The starting design is an antibody Fv, modelled with both variable domains resting against a loop-rich face of its target, a GOLD domain-containing protein from Cytophagales.

Target sequence: MPQIKISSVQCTLPDEIDKDEMYLKYEGKKVWPVGDRYFRIDTGDEVDIDMTLEVAQGWVEVELWDFDYLSFNDHLGTFRFNVDAPKGEYSTSMELYEEKSTASYIMKWEVLS

Starting design: VH: EVQLQQSGAELVKPGASVKLSCTASGFIYPDVVLHWVKQRPEKGLEWIGRIFLRNGSTKYDPKFQDKATITADTSSNTAYLQLSSLTSEDTAVYYCAGPDDDNNAYWGQGTTLTVSS VL: DIQMTQSPASLSASVGETVTITCRASGNIENKLAWYQQKQGKSPQLLVYNARNLADGVPSRFSGSGSGTQYSLKINSLQPEDFGSYYCQHLDRDFSTFGGGTKLEIK

Predicted structure:
Amino acid sequence: MPQIKISSVQCTLPDEIDKDEMYLKYEGKKVWPVGDRYFRIDTGDEVDIDMTLEVAQGWVEVELWDFDYLSFNDHLGTFRFNVDAPKGEYSTSMELYEEKSTASYIMKWEVLS
Amino acid sequence: EVQLQQSGAELVKPGASVKLSCTASGFIYPDVVLHWVKQRPEKGLEWIGRIFLRNGSTKYDPKFQDKATITADTSSNTAYLQLSSLTSEDTAVYYCAGPDDDNNAYWGQGTTLTVSS
Amino acid sequence: DIQMTQSPASLSASVGETVTITCRASGNIENKLAWYQQKQGKSPQLLVYNARNLADGVPSRFSGSGSGTQYSLKINSLQPEDFGSYYCQHLDRDFSTFGGGTKLEIK
Repeated sequence: MPQIKISSVQCTLPDEIDKDEMYLKYEGKKVWPVGDRYFRIDTGDEVDIDMTLEVAQGWVEVELWDFDYLSFNDHLGTFRFNVDAPKGEYSTSMELYEEKSTASYIMKWEVLS
Repeated sequence: EVQLQQSGAELVKPGASVKLSCTASGFIYPDVVLHWVKQRPEKGLEWIGRIFLRNGSTKYDPKFQDKATITADTSSNTAYLQLSSLTSEDTAVYYCAGPDDDNNAYWGQGTTLTVSS
Repeated sequence: DIQMTQSPASLSASVGETVTITCRASGNIENKLAWYQQKQGKSPQLLVYNARNLADGVPSRFSGSGSGTQYSLKINSLQPEDFGSYYCQHLDRDFSTFGGGTKLEIK
């Protein structure tokens, strides 16, 4: 199975004013942050993730979610990329979950093997 | 395993008060939000209000503001619904419900309240 | 305060048919809408949250759609276990309101 590293996530424009309470899911499971519900990310922040995943060949989807204590969590968007690429570093823009806000995120990731 | 366990059925007279309970267990984090929902026989669901166990904060549907009081005991993860000045219109099943951190919704089994002379 | 108008109030259909239930909000609810199924004598169970997200374990023949003030639950290829009552719910940080419900009966 290919191995990738999720290096960072950058918020260029959050769904809520100024910030989001973000977490990541892969294959329906929360994978980051570990030990906390979410990570608060402000406009302009680039947050180090530094998480290694073993993934299926071909297209991979990593979902970005916004945590809320008082209502259901929101699926903000999905980072969709192909891991059959050569070893190296890549950037992928988040595809918004349909009819959503103007949220804008960029994920930096790396093919390790 | 996540559970919402409600108190048993109640038979009360008009004009009395009753206090129903809902105990949350199996949640990973203690910051639980519990909602109370009324369902009269052959009727739909009506939202009464909710309490955030983290700080005791409550919100109510205005039509229940003078009927219902929601409280909690955070040490036992229990929410309470107190209904006052009971009438036959209060005869219903009362549910507690809440989401977990992963957008699952849990509902208690319901408590049947019968207001009868 | 947001009011939810759910229609139809009752619906008869045969196994294998496709049905649609609708909810209209009195104002923009920004997809903060859930759908529930309630079988006779049971607690409600979540089908869809945030307008279109299918809850865990819910069959893919259920789907939610809509935006703004207009929302729908679609059930493709009805199964015997799908008969019962359905409710939409608007839920935000401060308030919640249920639609009036739809009773789905076998024809």

The structures, and every verdict on whether a mutation helps binding, are computed rather than measured. Binder residues carry H: for the heavy chain or L: for the light, and target residues have no prefix. Numbering runs sequentially along each chain and follows no antibody scheme.

The interface centres on the target's stretch from Phe67 to Asp74. Phe72 lies among L:Ala34, L:Leu46, L:Tyr49, L:Leu91 and H:Asn103, while Leu70 meets H:Val33, H:Phe52 and L:Arg93. Salt bridges surround this greasy patch, joining H:Asp31 and H:Asp101 to Arg37, H:Asp102 to Lys25, L:Lys32 to Asp74, L:Arg52 to Glu98 and L:Arg93 to Asp68. Each candidate is built on and compared with the template, meaning the best design so far.

The first candidate has glycine in place of L:Asp92, and its predicted affinity is about maintained. The aspartate, in CDR-L3, only grazes Leu70 and Ser71, and glycine makes no lasting contact. Contacts elsewhere come and go, but this side chain appears to contribute little. The starting design remains the template.

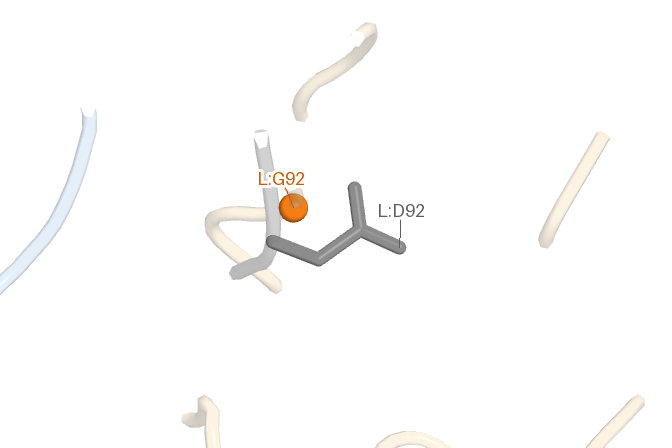
Glycine in place of L:Asp92, with the old side chain gray and the new residue orange; target residues, blue in close-ups, are too distant to appear here. Dashes in these pictures mark polar contacts in a single prediction; the text goes by what most predictions agree on, which may be fewer bonds.

With threonine in place of H:Asp31 and asparagine in place of H:Asp101, predicted binding is weaker. Both aspartates pair with Arg37, and neutral replacements cannot form salt bridges. Lost charge pairing is a plausible cause, although the candidate cannot be placed reliably on the target.

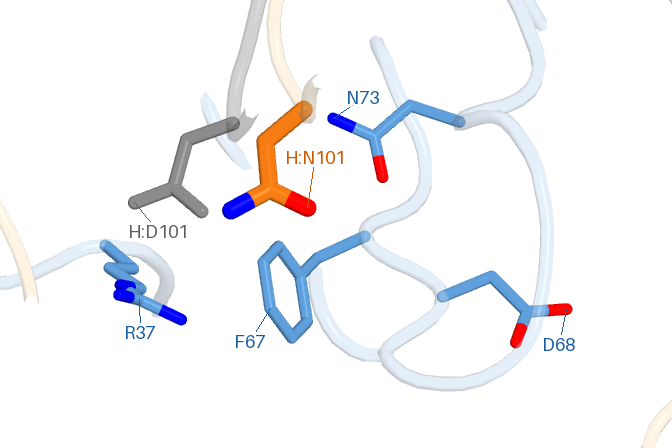
Asparagine in place of H:Asp101, with the target's Arg37, Phe67, Asp68 and Asn73.

In CDR-H3, glycine in place of H:Asn103 is predicted to weaken binding. The asparagine lies against Phe72 and Asn73 and hydrogen-bonds to the backbone of Asn73. The new arrangement is uncertain, but glycine has no side chain to offer and may also loosen the loop.

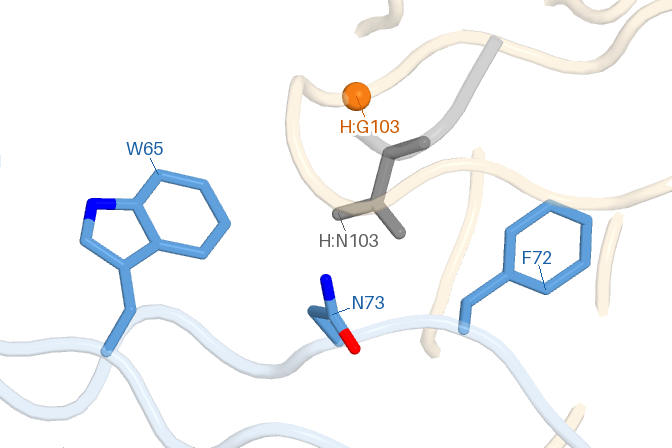
Glycine in place of H:Asn103, beside the target's Trp65, Phe72 and Asn73.

Now consider tyrosine in place of H:Val33 with isoleucine in place of H:Asn103. Computed binding is diminished. Tyrosine may be too bulky where valine meets Leu70, and isoleucine lacks the hydrogen-bonding amide of asparagine. Without a dependable model of the complex, neither explanation can be checked.

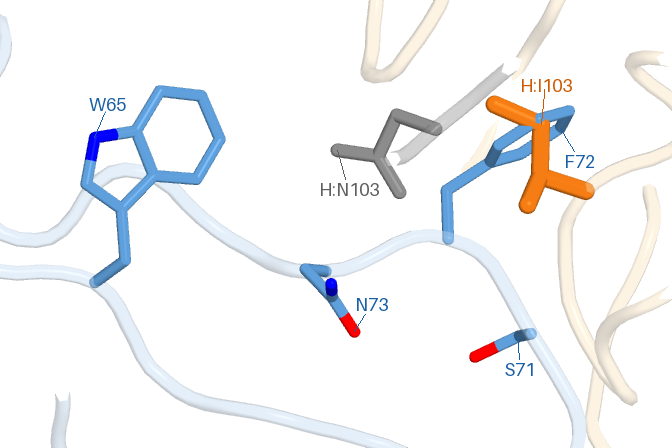
Isoleucine in place of H:Asn103, laid onto the earlier design's pose near the target's Trp65, Ser71, Phe72 and Asn73.

As a variant of the template, the candidate with leucine in place of L:Arg93 is expected to be a weaker binder. Arginine touches Leu70 and forms a salt bridge with Asp68. Leucine's contacts are unresolved, but a wholly nonpolar side chain may sit poorly so near an acidic group.

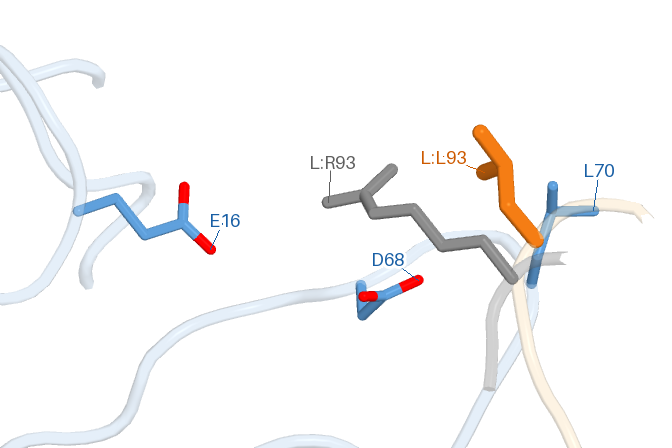
Leucine in place of L:Arg93, with the target's Glu16, Asp68 and Leu70.

Within the heavy-chain loops, aspartate in place of H:Tyr29 plus histidine in place of H:Asn103 disfavors predicted binding. The pair removes an aromatic surface from Arg37 and exchanges the small amide at Asn73 for a ring. Either could hurt, and no trustworthy pose emerges to show what happens.

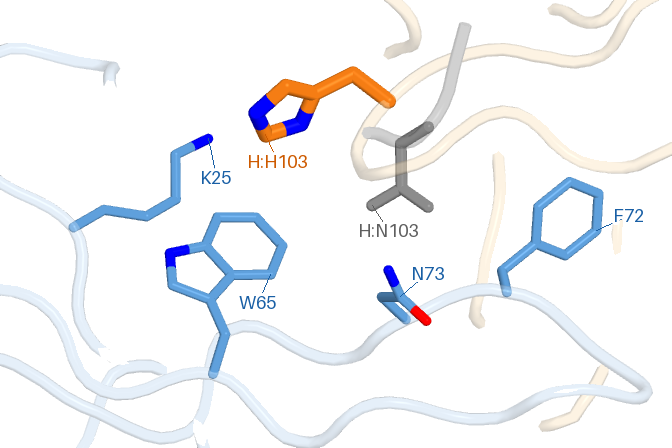
Histidine in place of H:Asn103, with the target's Lys25, Trp65, Phe72 and Asn73.

For the candidate with tryptophan in place of L:Tyr49, predicted affinity decreases. Although a framework residue, this tyrosine rests directly on Trp65 and Phe72. The larger indole may crowd them, but its position cannot be modelled with confidence.

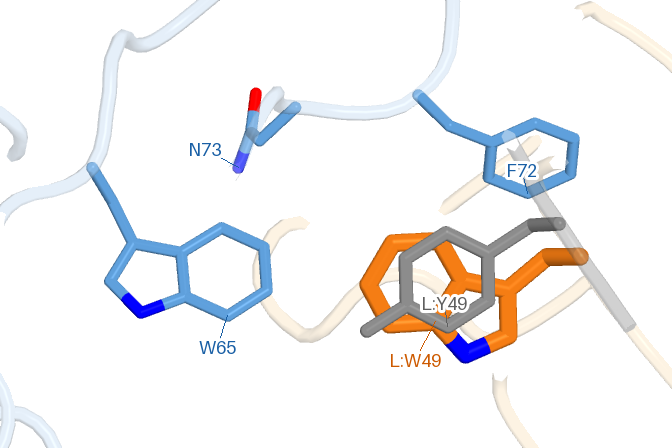
Tryptophan in place of L:Tyr49, beside the target's Trp65, Phe72 and Asn73.

With phenylalanine in place of H:Arg54 and isoleucine in place of L:Arg93, modelled binding is weaker. H:Arg54 only brushes Tyr69, whereas L:Arg93 engages Asp68 and Leu70. The pose is uncertain, but the earlier leucine result suggests that a nonpolar residue at L:93 accounts for at least part of the loss.

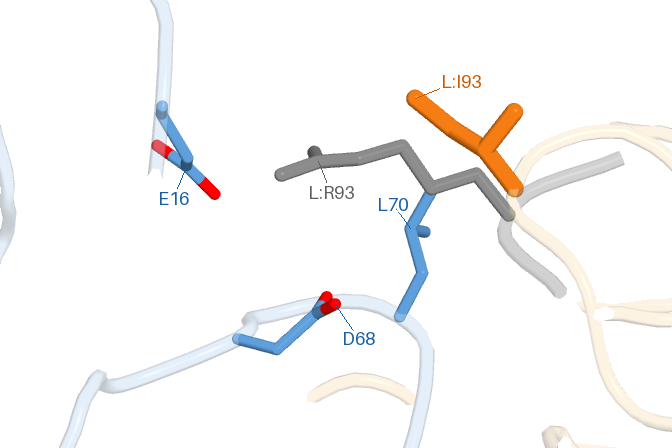
Isoleucine in place of L:Arg93, with the target's Glu16, Asp68 and Leu70.

Across the two chains, glutamine in place of H:Asn103 and methionine in place of L:Arg52 together weaken predicted binding. Glutamine keeps the amide but holds it farther out, perhaps spoiling its fit to Asn73. Methionine might cover Tyr97 as arginine does, but cannot pair with Glu98. These are chemical inferences, since the candidate has no reliable placement.

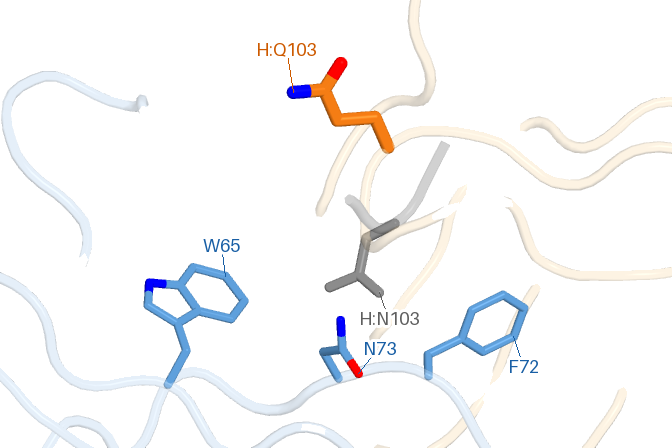
Glutamine in place of H:Asn103, near the target's Trp65, Phe72 and Asn73.

Here we examine isoleucine in place of H:Tyr29 with threonine in place of H:Asp101. Predicted binding is diminished. Both original residues engage Arg37, one with a ring and the other with a charge. The new contacts are unknown, but that arginine probably loses support. The template is still the starting design.

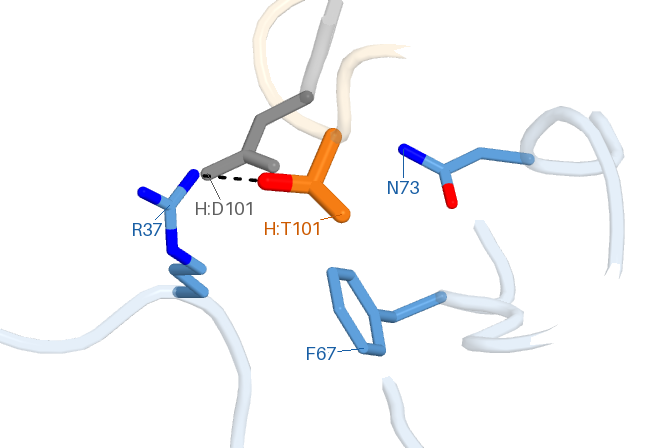
Threonine in place of H:Asp101, with the target's Arg37, Phe67 and Asn73.

The candidate with leucine in place of H:Pro99 and aspartate in place of L:Arg93 is predicted to be a far stronger binder, and it becomes the template. Proline has no persistent target contact, whereas leucine reaches Ser71 and Phe72, plausibly filling out the hydrophobic surround of the ring. L:Asp93 still touches Leu70, but sets a negative charge near Asp68 where there was a salt bridge. H:Asp102 also loses its bridge to Lys25, and H:Asp101 its packing against Arg37, though their charge pairing persists.

The contacts make leucine the likelier source of the gain, but no candidate separates the two mutations. We can conclude that the salt bridge to Asp68 is dispensable in this combination.

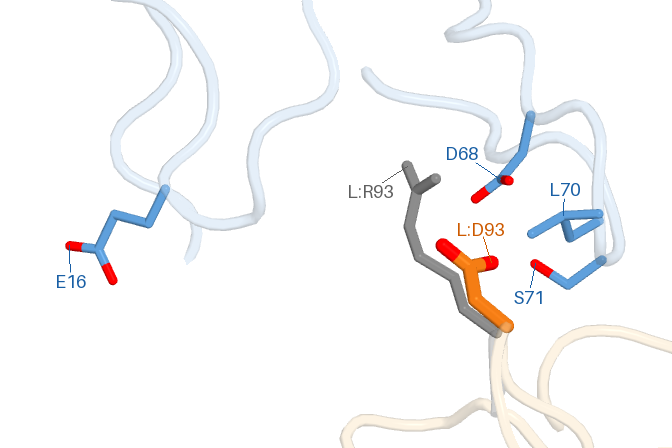
Aspartate in place of L:Arg93, with the target's Glu16, Asp68, Leu70 and Ser71.

Within the CDR3 loops, tyrosine in place of H:Asp101 plus asparagine in place of L:Asp93 disfavors computed binding. Tyrosine keeps the backbone hydrogen bond to Asn73 and lies against Arg37, Phe67 and Tyr69, but forfeits the salt bridge. Asparagine stays on Leu70, removes the like-charge pairing and hydrogen-bonds to Ser71, while L:Leu91 loses contact with that serine. The lost charge at Arg37 may outweigh the additions, which would fit the other replacements of H:Asp101. Neither mutation is kept.

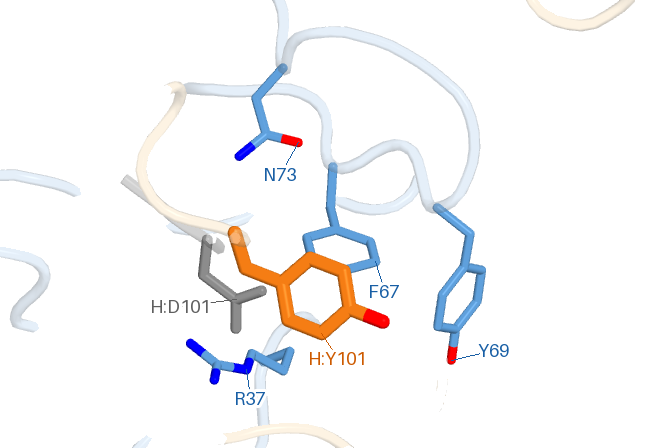
Tyrosine in place of H:Asp101, with the target's Arg37, Phe67, Tyr69 and Asn73.

For the candidate with threonine in place of H:Ile28, predicted affinity increases. In the template this CDR-H1 isoleucine leans on Arg37, whereas threonine makes no stable target contact. The contacts therefore do not explain the gain. The mutation is carried forward.

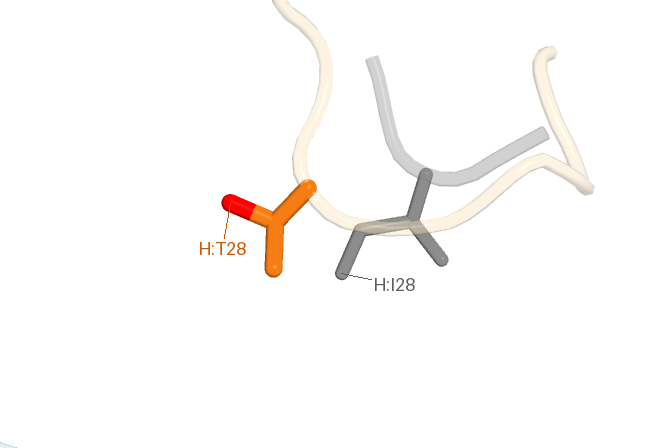
Threonine in place of H:Ile28, with the old binder laid onto the new pose and no target residue near enough to draw.

With glycine in place of H:Arg54 and serine in place of L:Phe95, predicted binding is stronger. Neither position holds a steady contact with the target before or after, but L:Asp93 gains a hydrogen bond to Ser71. Removing bulky side chains may let the loops settle differently. Both mutations join the template, their separate contributions unknown.

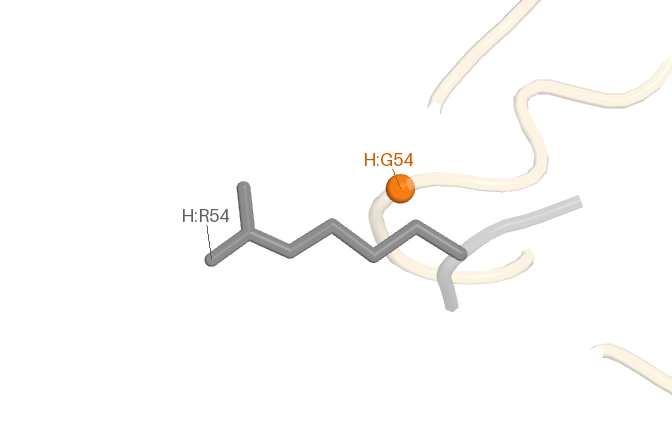
Glycine in place of H:Arg54, with no target residue close enough to show.

In the CDR2 loops, valine in place of H:Phe52 and tryptophan in place of L:Asn53 together weaken modelled binding. Phenylalanine covers Tyr69 and Leu70, while valine scarcely reaches Leu70. Tryptophan preserves the asparagine's packing and hydrogen bond with Tyr97 and extends to His75. Elsewhere, H:Asp31 gains contact with Tyr69 and H:Asp102 regains Lys25, but L:Asp93 loses its bond to Ser71. The missing phenyl ring may cost more than the new contacts repay, and the template is unchanged.

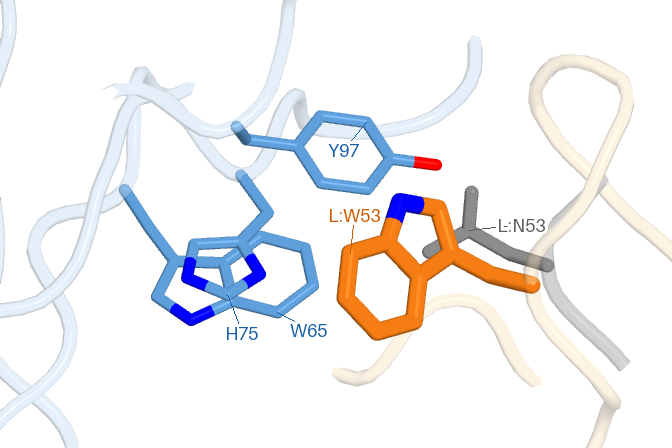
Tryptophan in place of L:Asn53, with the target's Trp65, His75 and Tyr97.

Now take arginine in place of L:Tyr49 with threonine in place of L:Asp92. Predicted binding is greatly diminished, and the pair is discarded. The contacts show little reason: arginine still lies against Phe72, and threonine skims Leu70 and Ser71 as aspartate does. Since L:92 tolerated glycine earlier, suspicion falls on L:49, where burying a charge beside Phe72 could be costly.

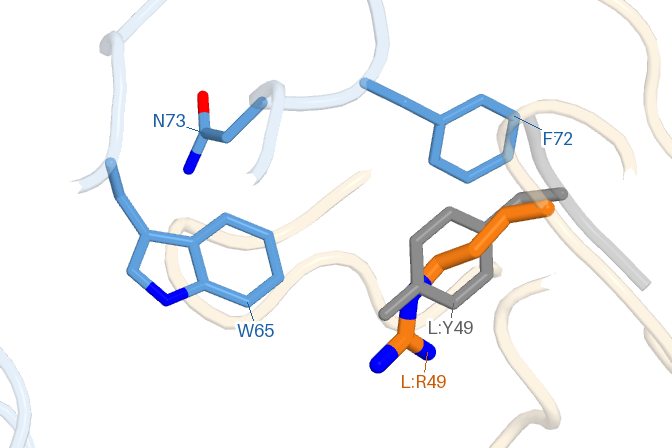
Arginine in place of L:Tyr49, beside the target's Trp65, Phe72 and Asn73.

The best design overall is thus the fourteenth candidate, which differs from the start by H:Thr28, H:Gly54, H:Leu99, L:Asp93 and L:Ser95. It is predicted to bind far better than the starting design, and its interface is modelled with moderate confidence.

Final design: VH: EVQLQQSGAELVKPGASVKLSCTASGFTYPDVVLHWVKQRPEKGLEWIGRIFLGNGSTKYDPKFQDKATITADTSSNTAYLQLSSLTSEDTAVYYCAGLDDDNNAYWGQGTTLTVSS VL: DIQMTQSPASLSASVGETVTITCRASGNIENKLAWYQQKQGKSPQLLVYNARNLADGVPSRFSGSGSGTQYSLKINSLQPEDFGSYYCQHLDDDSSTFGGGTKLEIK

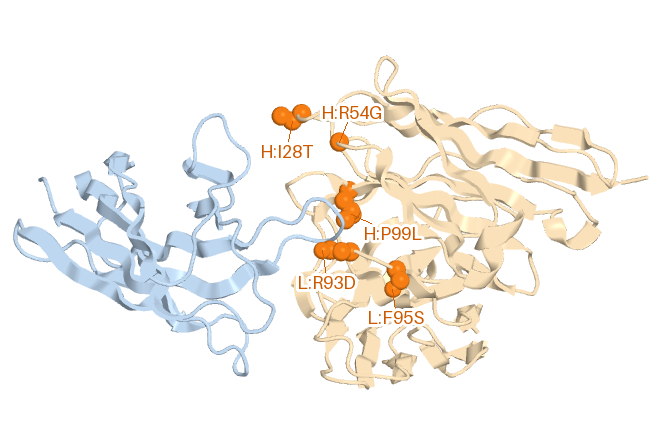
The whole final complex, with the target pale blue, the binder pale orange and the side chains that differ from the start as orange spheres.

For this target, the predictions favor a binder that encloses Phe72 with nonpolar surfaces: leucines at H:99, L:46 and L:91, a small alanine at L:34 and a tyrosine ring at L:49. Nearby, H:Val33 and H:Arg50 rest on Leu70, and the aromatic H:Phe52 spans Tyr69 and Leu70. Around this core they favor acidic side chains at H:31 and H:101 facing Arg37, with H:Tyr29 alongside, and a short amide at H:103 for the backbone of Asn73. The best model also has L:Lys32 and L:Asn50 engaging Asp74, L:Arg52 and L:Asn53 on Tyr97, and L:Asn31 bonded to Glu98.

The predictions disfavor tryptophan at L:49, glycine at H:103 and leucine at L:93. Paired mutations add less certain warnings against arginine at L:49, neutralizing the partners of Arg37, enlarging H:103 or shrinking H:Phe52. At the margins, smaller residues are favored at H:28 and, as a pair, at H:54 and L:95, even though none of them holds a steady contact with the target.